# An antibody Fv against the sulfurtransferase GlpE

The starting design was an antibody Fv seated on a largely helical face of the thiosulfate sulfurtransferase GlpE from Psychromonas. Its heavy chain (HC) supplied most of the interface, with the light chain (LC) alongside. All structures and binding effects described here were computed, and none was tested by experiment.

Target sequence: MSTFKLIEIAETKQRLQSEEAILVDTRDQQSFAADHVKGAFNLNNDTLKEFVDAVEFETPVFVVCYHGNSSKGVAQYLAEQGYEDTYSVEGGMTLWRELFPVESEAKL

Starting design: VH: QVQLQQSGPRLVRPSQTLSLTCAISGDSISGIINSWSWIRQSPSRGLEWLGRTALYLRPRNDYAVSVKSRITVNPDTSRNQFTLQLNSVTPEDTALYYCARVGDDIAAYFGAFAYWGQGTLVTVSS VL: QSALTQPASVSGSPGQSITISCTGTSSIDEGYEVVSWYQQHPDKAPKVLLYENDKRPSGVSSRFSGSKSGNTASLTISGLQAEDQADYHCSSWDPKDGIVFGGGTKLTVL

A model of the two together, with the target as the first chain:
Amino acid sequence: MSTFKLIEIAETKQRLQSEEAILVDTRDQQSFAADHVKGAFNLNNDTLKEFVDAVEFETPVFVVCYHGNSSKGVAQYLAEQGYEDTYSVEGGMTLWRELFPVESEAKL
Amino acid sequence: QVQLQQSGPRLVRPSQTLSLTCAISGDSISGIINSWSWIRQSPSRGLEWLGRTALYLRPRNDYAVSVKSRITVNPDTSRNQFTLQLNSVTPEDTALYYCARVGDDIAAYFGAFAYWGQGTLVTVSS
Amino acid sequence: QSALTQPASVSGSPGQSITISCTGTSSIDEGYEVVSWYQQHPDKAPKVLLYENDKRPSGVSSRFSGSKSGNTASLTISGLQAEDQADYHCSSWDPKDGIVFGGGTKLTVL
């Protein structure tokens, strides 16, 4: 019964700026380090417990992956764990970086 | 190493309950991304997902629409195992039954079964 | 309810590339983005080859690759080998209906 919703990148960015919400990035560590949205949480098996301990179930959670495919499964997983307002972001980071600024941890 | 060991009777009479057990070693049934399924295979219907149990944070069971009225999947945390019960069986339920767990990647949580039991051929016949 | 359509059989010669399709019906794939692929040899459990359309688990040869365009996912096997002769299954998931499998494709290596 619990399920995620779809959302476009522009609305995601607007909501991240206007409310207490979190962006979850499900890409591998290297891709995340190369570019990511400021404040995004890199979610994987190793960081899942940290996420659950830090992020309340009422917090809106927006999930991005590389192209918007695998974020649906992860968004549904989080909805099943109790997150009340979960979204899969269409277009993923591939489209996000074309539209809005991103950050990098990698030294170039 | 994760291993799934199945047990249960191989012959069941029509109208009875089919019961199978899947014992887990090398992993916990309550693991953070673990989802435990029963899947069957027959020549007429191929592979068919029946249902699952998952226990982390909010325990849940989900069942395929085709068997939803007859199926129960029960976790047993004390024995680190889970069971299938399929009520009111007919010859149409004759199949090779597998238990399975999803892969270790959270992205594999739905439909990427990396660990399988050995299979149990169950015949439903008079 | 949901259905995934695969060709019943495909064949190829050693060294060639072959592609197996998996097409959803209108009842299943209008919202599905996640397809998995399995290889199954006789008398063995299925072995996952790909998940999330194109990700390979550790230990799966790079000869296996995947893609998805619209309602059709594809498994490509390059450099075909005799041991690739097996049944191949696709699967997808739906939050409402759960996990569904395609009917399977028998690959013959000639």

Residues are numbered sequentially along each chain; those marked HC or LC belong to the binder, and the others to GlpE. The design gathered around Tyr77 and Glu80, neighbors on one target helix. HC Ile33, HC Ile106, HC Tyr109 and HC Phe110 surrounded Tyr77, while HC Arg52 and HC Arg60 formed salt bridges with Glu80. LC Glu52 met Ser70, and LC Trp93 rested on Gln76.

## CDR-H1 beside Leu48 and Tyr77

The first candidate changed HC Ile32 to Trp. The isoleucine lay against Leu48, and its backbone hydrogen-bonded to Tyr77. For this variant, predicted affinity was lower than that of the starting design, which remained the running best. The tryptophan kept both interactions and also reached Lys49 and Val52, but HC Phe110 lost its contact with Tyr77. The bulky indole may have gained local surface at the expense of the fit nearby.

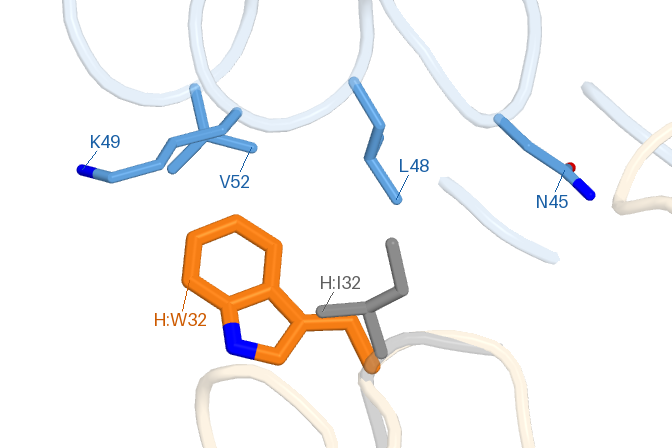
HC Ile32 (gray) changed to Trp (orange), with target residues Asn45, Leu48, Lys49 and Val52 in blue. These views use one predicted model apiece and draw its polar contacts as dashes; the text goes by what most predictions agree on, which may be fewer bonds.

The next change was HC Ile33 to Asp, at a position that leaned on Tyr77. Binding was predicted to go down, and the isoleucine was kept. The aspartate hydrogen-bonded to Asn45 but left Tyr77, while HC Asp62 gained contact with Met1 and HC Ile106 with Asn45. These additions probably did not repay the loss of nonpolar cover on the ring and the cost of drawing a carboxylate out of water.

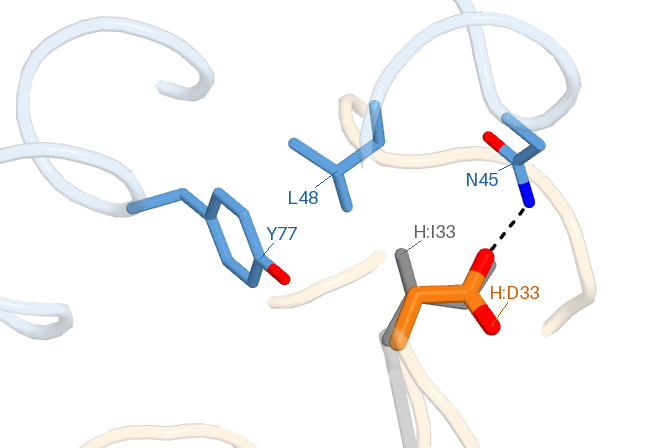
HC Ile33 to Asp, shown with target Asn45, Leu48 and Tyr77.

## CDR-L3 near the target's N-terminus

LC Pro95, which only grazed Thr3, was changed to Lys. With this variant, binding was expected to stay level with the running best, and the change was not adopted. The lysine brushed Thr3 and Phe4 without settling on either, suggesting that this edge position contributed little with either side chain.

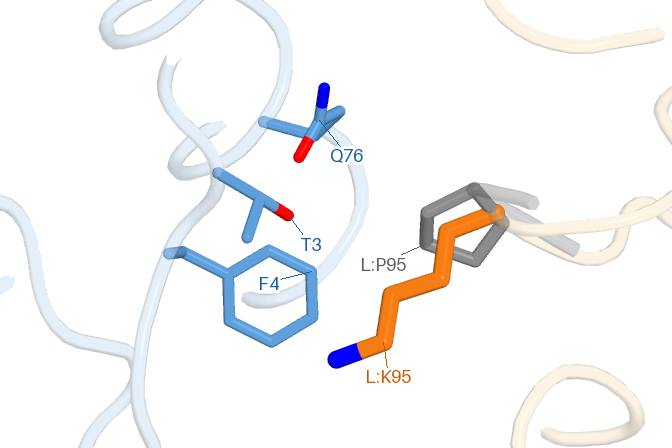
LC Pro95 to Lys, shown with target Thr3, Phe4 and Gln76.

## CDR-H3 on the target helices

Another candidate changed HC Ile106 to Arg. The isoleucine nestled among Leu48, Val74 and Tyr77, and its backbone hydrogen-bonded to Asn45. Predicted affinity was far lower than for the running best, and the change was dropped. The variant could not be placed reliably on GlpE, so its contacts were unknown. A long, charged side chain was probably a poor match for this hydrophobic patch.

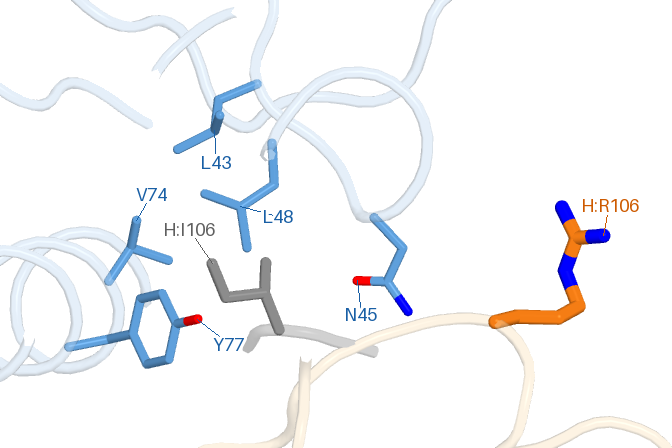
HC Ile106 to Arg, laid onto the earlier design's pose, with target Leu43, Asn45, Leu48, Val74 and Tyr77.

In the same loop, HC Tyr109 was changed to Phe. The tyrosine rested on Tyr77 and hydrogen-bonded to Glu80. Modeled binding went down, so the tyrosine stayed. Phenylalanine preserved the contact with Tyr77 but had no hydroxyl to offer Glu80. Since the side chains differ only in that group, the hydrogen bond was the likely source of tyrosine's advantage.

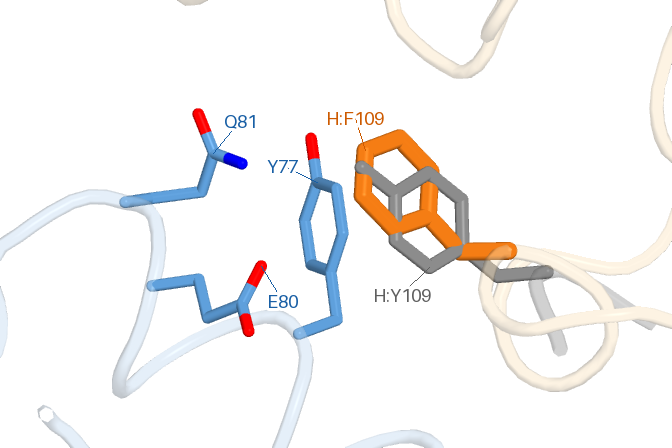
HC Tyr109 to Phe, shown with target Tyr77, Glu80 and Gln81.

## CDR-H2 at Glu80 and Gln81

HC Tyr56, in glancing contact with Val52, Tyr77 and Gln81, was changed to Gln. Once this variant was modeled, its expected binding was about level with the running best, which stayed as it was. The glutamine lay against Gln81 and hydrogen-bonded to it. HC Arg60 gained a hydrogen bond to the Glu80 backbone and HC Asp62 reached Met1, while HC Phe110 came away from Tyr77. Gains and losses may have canceled, particularly as exposed hydrogen bonds often just replace bonds to water.

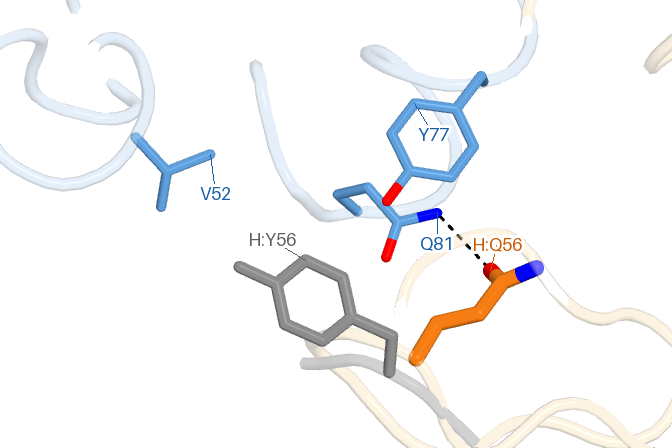
HC Tyr56 to Gln, shown with target Val52, Tyr77 and Gln81.

The next candidate changed HC Arg60 to Val. The arginine lay along Glu80 and formed a salt bridge with it. Predicted affinity was higher, and this variant became the running best. Valine touched both Glu80 and Met1. Nearby, HC Arg58 left Gly82 and hydrogen-bonded to the backbones of Ala79 and Glu80, while LC Val34 gained contact with Ser70. With HC Arg52 already pairing with Glu80, the lost salt bridge may have been dispensable, and a compact side chain may have let the loop settle against the end of the helix.

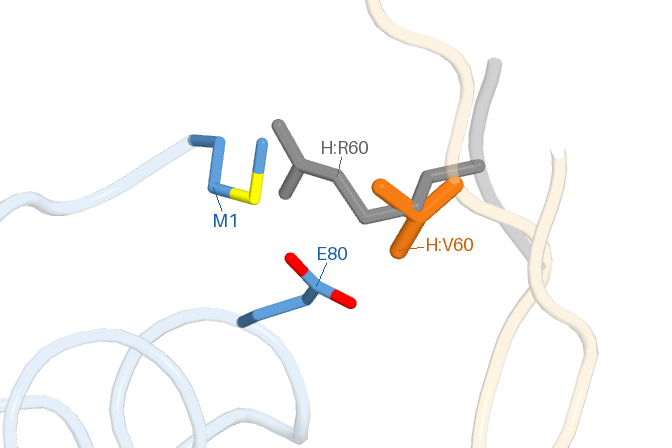
HC Arg60 to Val, shown with target Met1 and Glu80.

## CDR-L1 near Lys72

With HC Val60 carried forward, LC Gly31 was changed to Gln. The glycine had only skimmed Lys72. Computed binding stayed put, and the glycine was retained. The glutamine found no lasting partner on the target, which probably explained why the added side chain made so little difference.

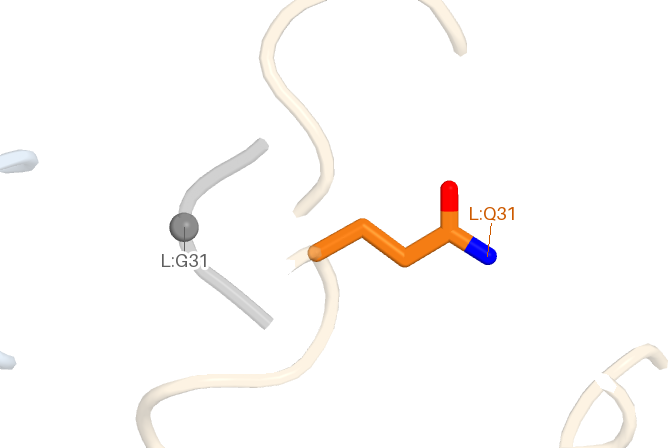
LC Gly31 to Gln, with the earlier binder laid onto the new pose and no target residue near enough to be drawn.

## The heavy-chain loops around Tyr77 and Glu80

In CDR-H3, HC Phe110 was changed to Glu. In the running best, its ring covered Gly73, Gln76 and Tyr77. With glutamate in place, binding was expected to decrease sharply, and the change was rejected. The new side chain made only faint contact with Gly73. HC Arg58 lost its bonds to the Ala79 and Glu80 backbones, and LC Val34 left Ser70. A carboxylate was probably unable to replace nonpolar packing on the helix, and nearby Glu80 may have repelled it.

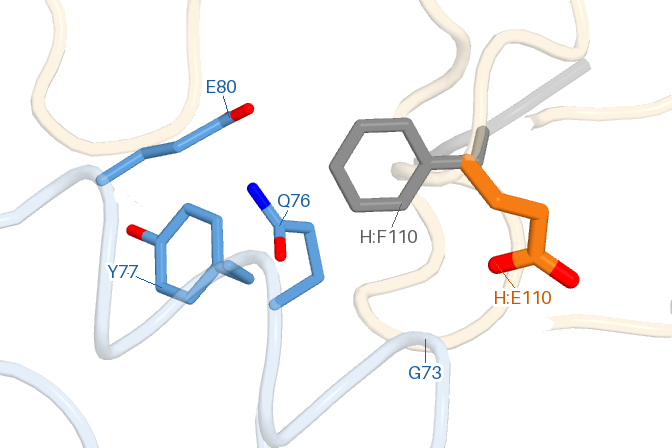
HC Phe110 to Glu, shown with target Gly73, Gln76, Tyr77 and Glu80.

In CDR-H2, HC Val60, which touched Met1 and Glu80, was changed to Lys. This variant's predicted affinity was lower than that of the running best, so valine stayed. Lysine contacted Glu80 without forming a salt bridge and did not touch Met1. HC Leu57 lost its contact with Phe57 and its backbone hydrogen bond to Gln81, and HC Arg58 gave up the Ala79 backbone while regaining Gly82. LC Glu52 gained a bond to the Ser70 backbone. Both lysine and arginine thus fared worse than valine, suggesting that the seating of this loop mattered more than an extra positive charge.

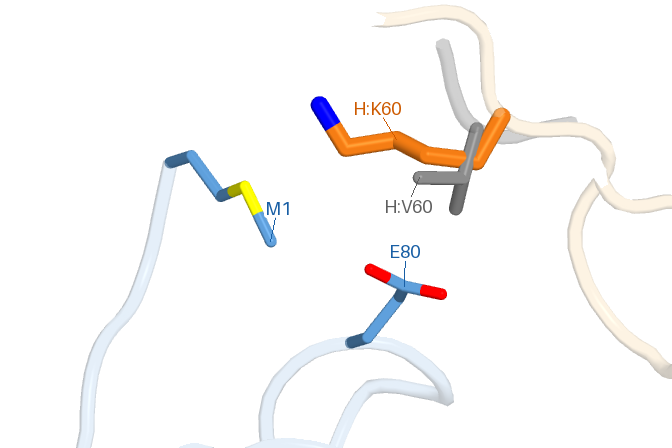
HC Val60 to Lys, shown with target Met1 and Glu80.

In CDR-H1, HC Ile32 was changed to Phe. The isoleucine still touched Leu48 and bonded to Tyr77 through its backbone. Binding was predicted to hold steady, and the change was not carried forward. Phenylalanine kept both interactions; elsewhere, LC Pro95 gained Phe4 and HC Ile106 lost Val74. The site seemed to tolerate a phenyl ring better than the larger indole, although tryptophan had been tried in an earlier background.

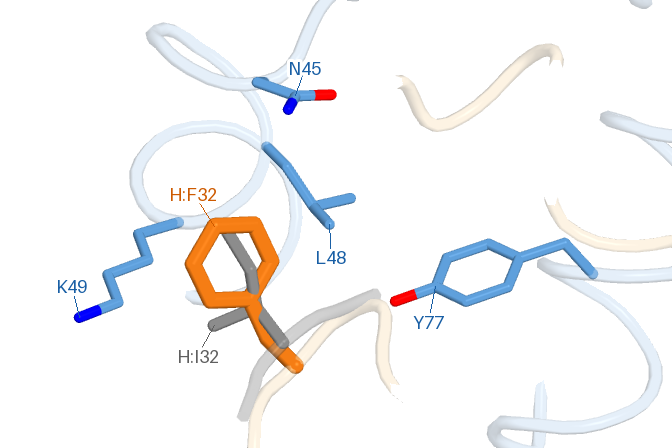
HC Ile32 to Phe, shown with target Asn45, Leu48, Lys49 and Tyr77.

HC Arg52, the CDR-H2 residue salt-bridged to Glu80, was changed to Gln. Binding of this variant was expected to decrease relative to the running best, and the arginine was kept. Glutamine made no stable contact with the target, and HC Tyr109 also lost its hydrogen bond to Glu80, although HC Ile106 gained Leu43. The arginine may have both balanced the carboxylate's charge and held it in position for the tyrosine.

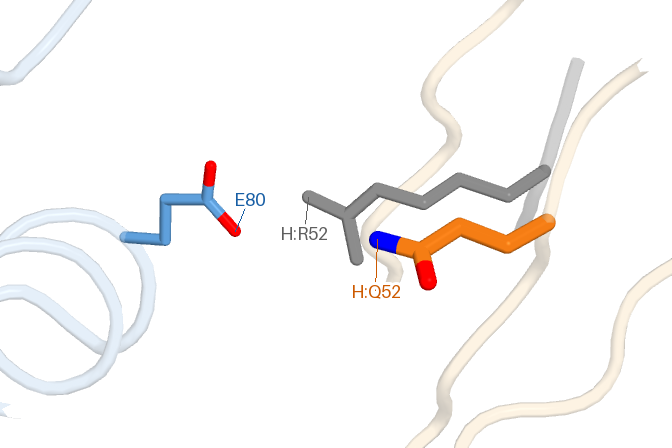
HC Arg52 to Gln, shown with target Glu80.

Back in CDR-H3, HC Phe110 was changed to Ile, replacing the ring that lay over Gly73, Gln76 and Tyr77. Predicted affinity was higher, and this candidate became the running best. Isoleucine held on to Gly73 and Gln76 but not Tyr77. New contacts joined HC Ile106 to Asn44, HC Ala107 to Ser70 and LC Tyr32 to Lys5. Meanwhile, HC Ile106 lost its backbone bond to Asn45, and Ser70 lost its contact with LC Val34 and its hydrogen bond with LC Glu52. Taken with the glutamate result, this suggested that the position needed a nonpolar group, and that one smaller than phenylalanine let the surrounding loops fit better.

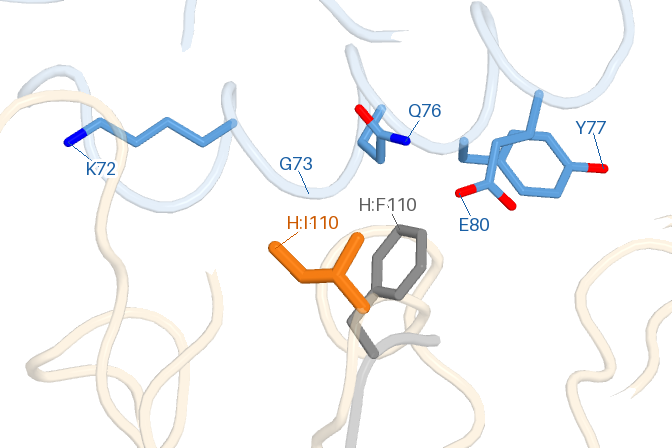
HC Phe110 to Ile, shown with target Lys72, Gly73, Gln76, Tyr77 and Glu80.

On the design carrying HC Val60 and HC Ile110, HC Ile106 was changed to Thr. The isoleucine now sat against Asn44, Val74 and Tyr77. Predicted binding went down steeply, and the change was discarded. No trustworthy pose emerged from which to read new contacts. Threonine is branched like isoleucine but smaller and polar, so this result and the arginine one both pointed to a need for a well-fitted hydrophobic side chain.

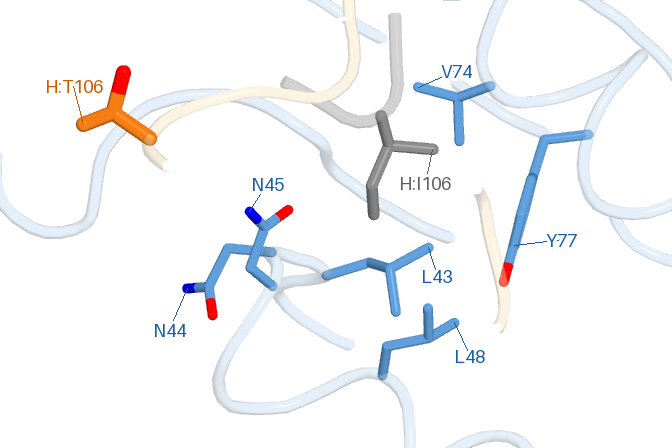
HC Ile106 to Thr, laid onto the earlier design's pose, with target Leu43, Asn44, Asn45, Leu48, Val74 and Tyr77.

## The interface as a whole

The best design overall combined HC Arg60 to Val with HC Phe110 to Ile. It was predicted to bind far better than the starting design, and its interface was modeled with confidence.

Final design: VH: QVQLQQSGPRLVRPSQTLSLTCAISGDSISGIINSWSWIRQSPSRGLEWLGRTALYLRPVNDYAVSVKSRITVNPDTSRNQFTLQLNSVTPEDTALYYCARVGDDIAAYIGAFAYWGQGTLVTVSS VL: QSALTQPASVSGSPGQSITISCTGTSSIDEGYEVVSWYQQHPDKAPKVLLYENDKRPSGVSSRFSGSKSGNTASLTISGLQAEDQADYHCSSWDPKDGIVFGGGTKLTVL

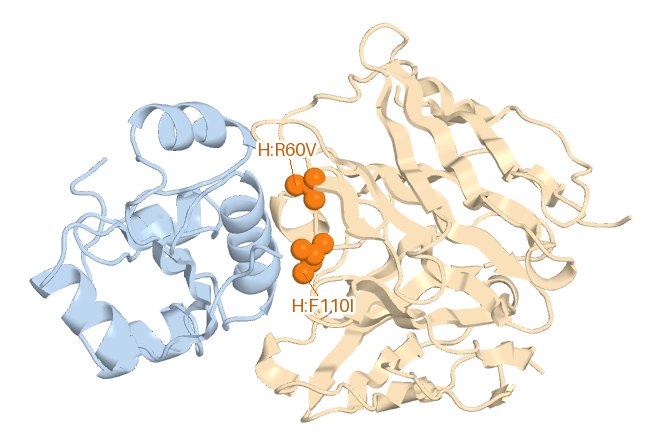
The final complex, with GlpE in pale blue, the binder in pale orange and the side chains that differ from the start as orange spheres.

The predictions favored nonpolar cover over the target helix from Gly73 to Tyr77, supplied by isoleucines at HC 33, 106 and 110, with either isoleucine or phenylalanine at HC 32 against Leu48. At Glu80 they favored a salt bridge from HC Arg52, a hydroxyl from HC Tyr109 and a compact valine at HC 60. The light chain extended the interface over Thr3 to Leu6 and around Asn69 and Ser70, although the changes tried at LC 31 and LC 95, like that at HC 56, made little predicted difference.

The predictions disfavored the charged or polar replacements tried at HC 33, 106 and 110, most strongly at the latter two. They also weighed against tryptophan at HC 32, against removing the Glu80 partners at HC 52 and HC 109, and against a long, positive side chain at HC 60, even with an acidic target residue beside it.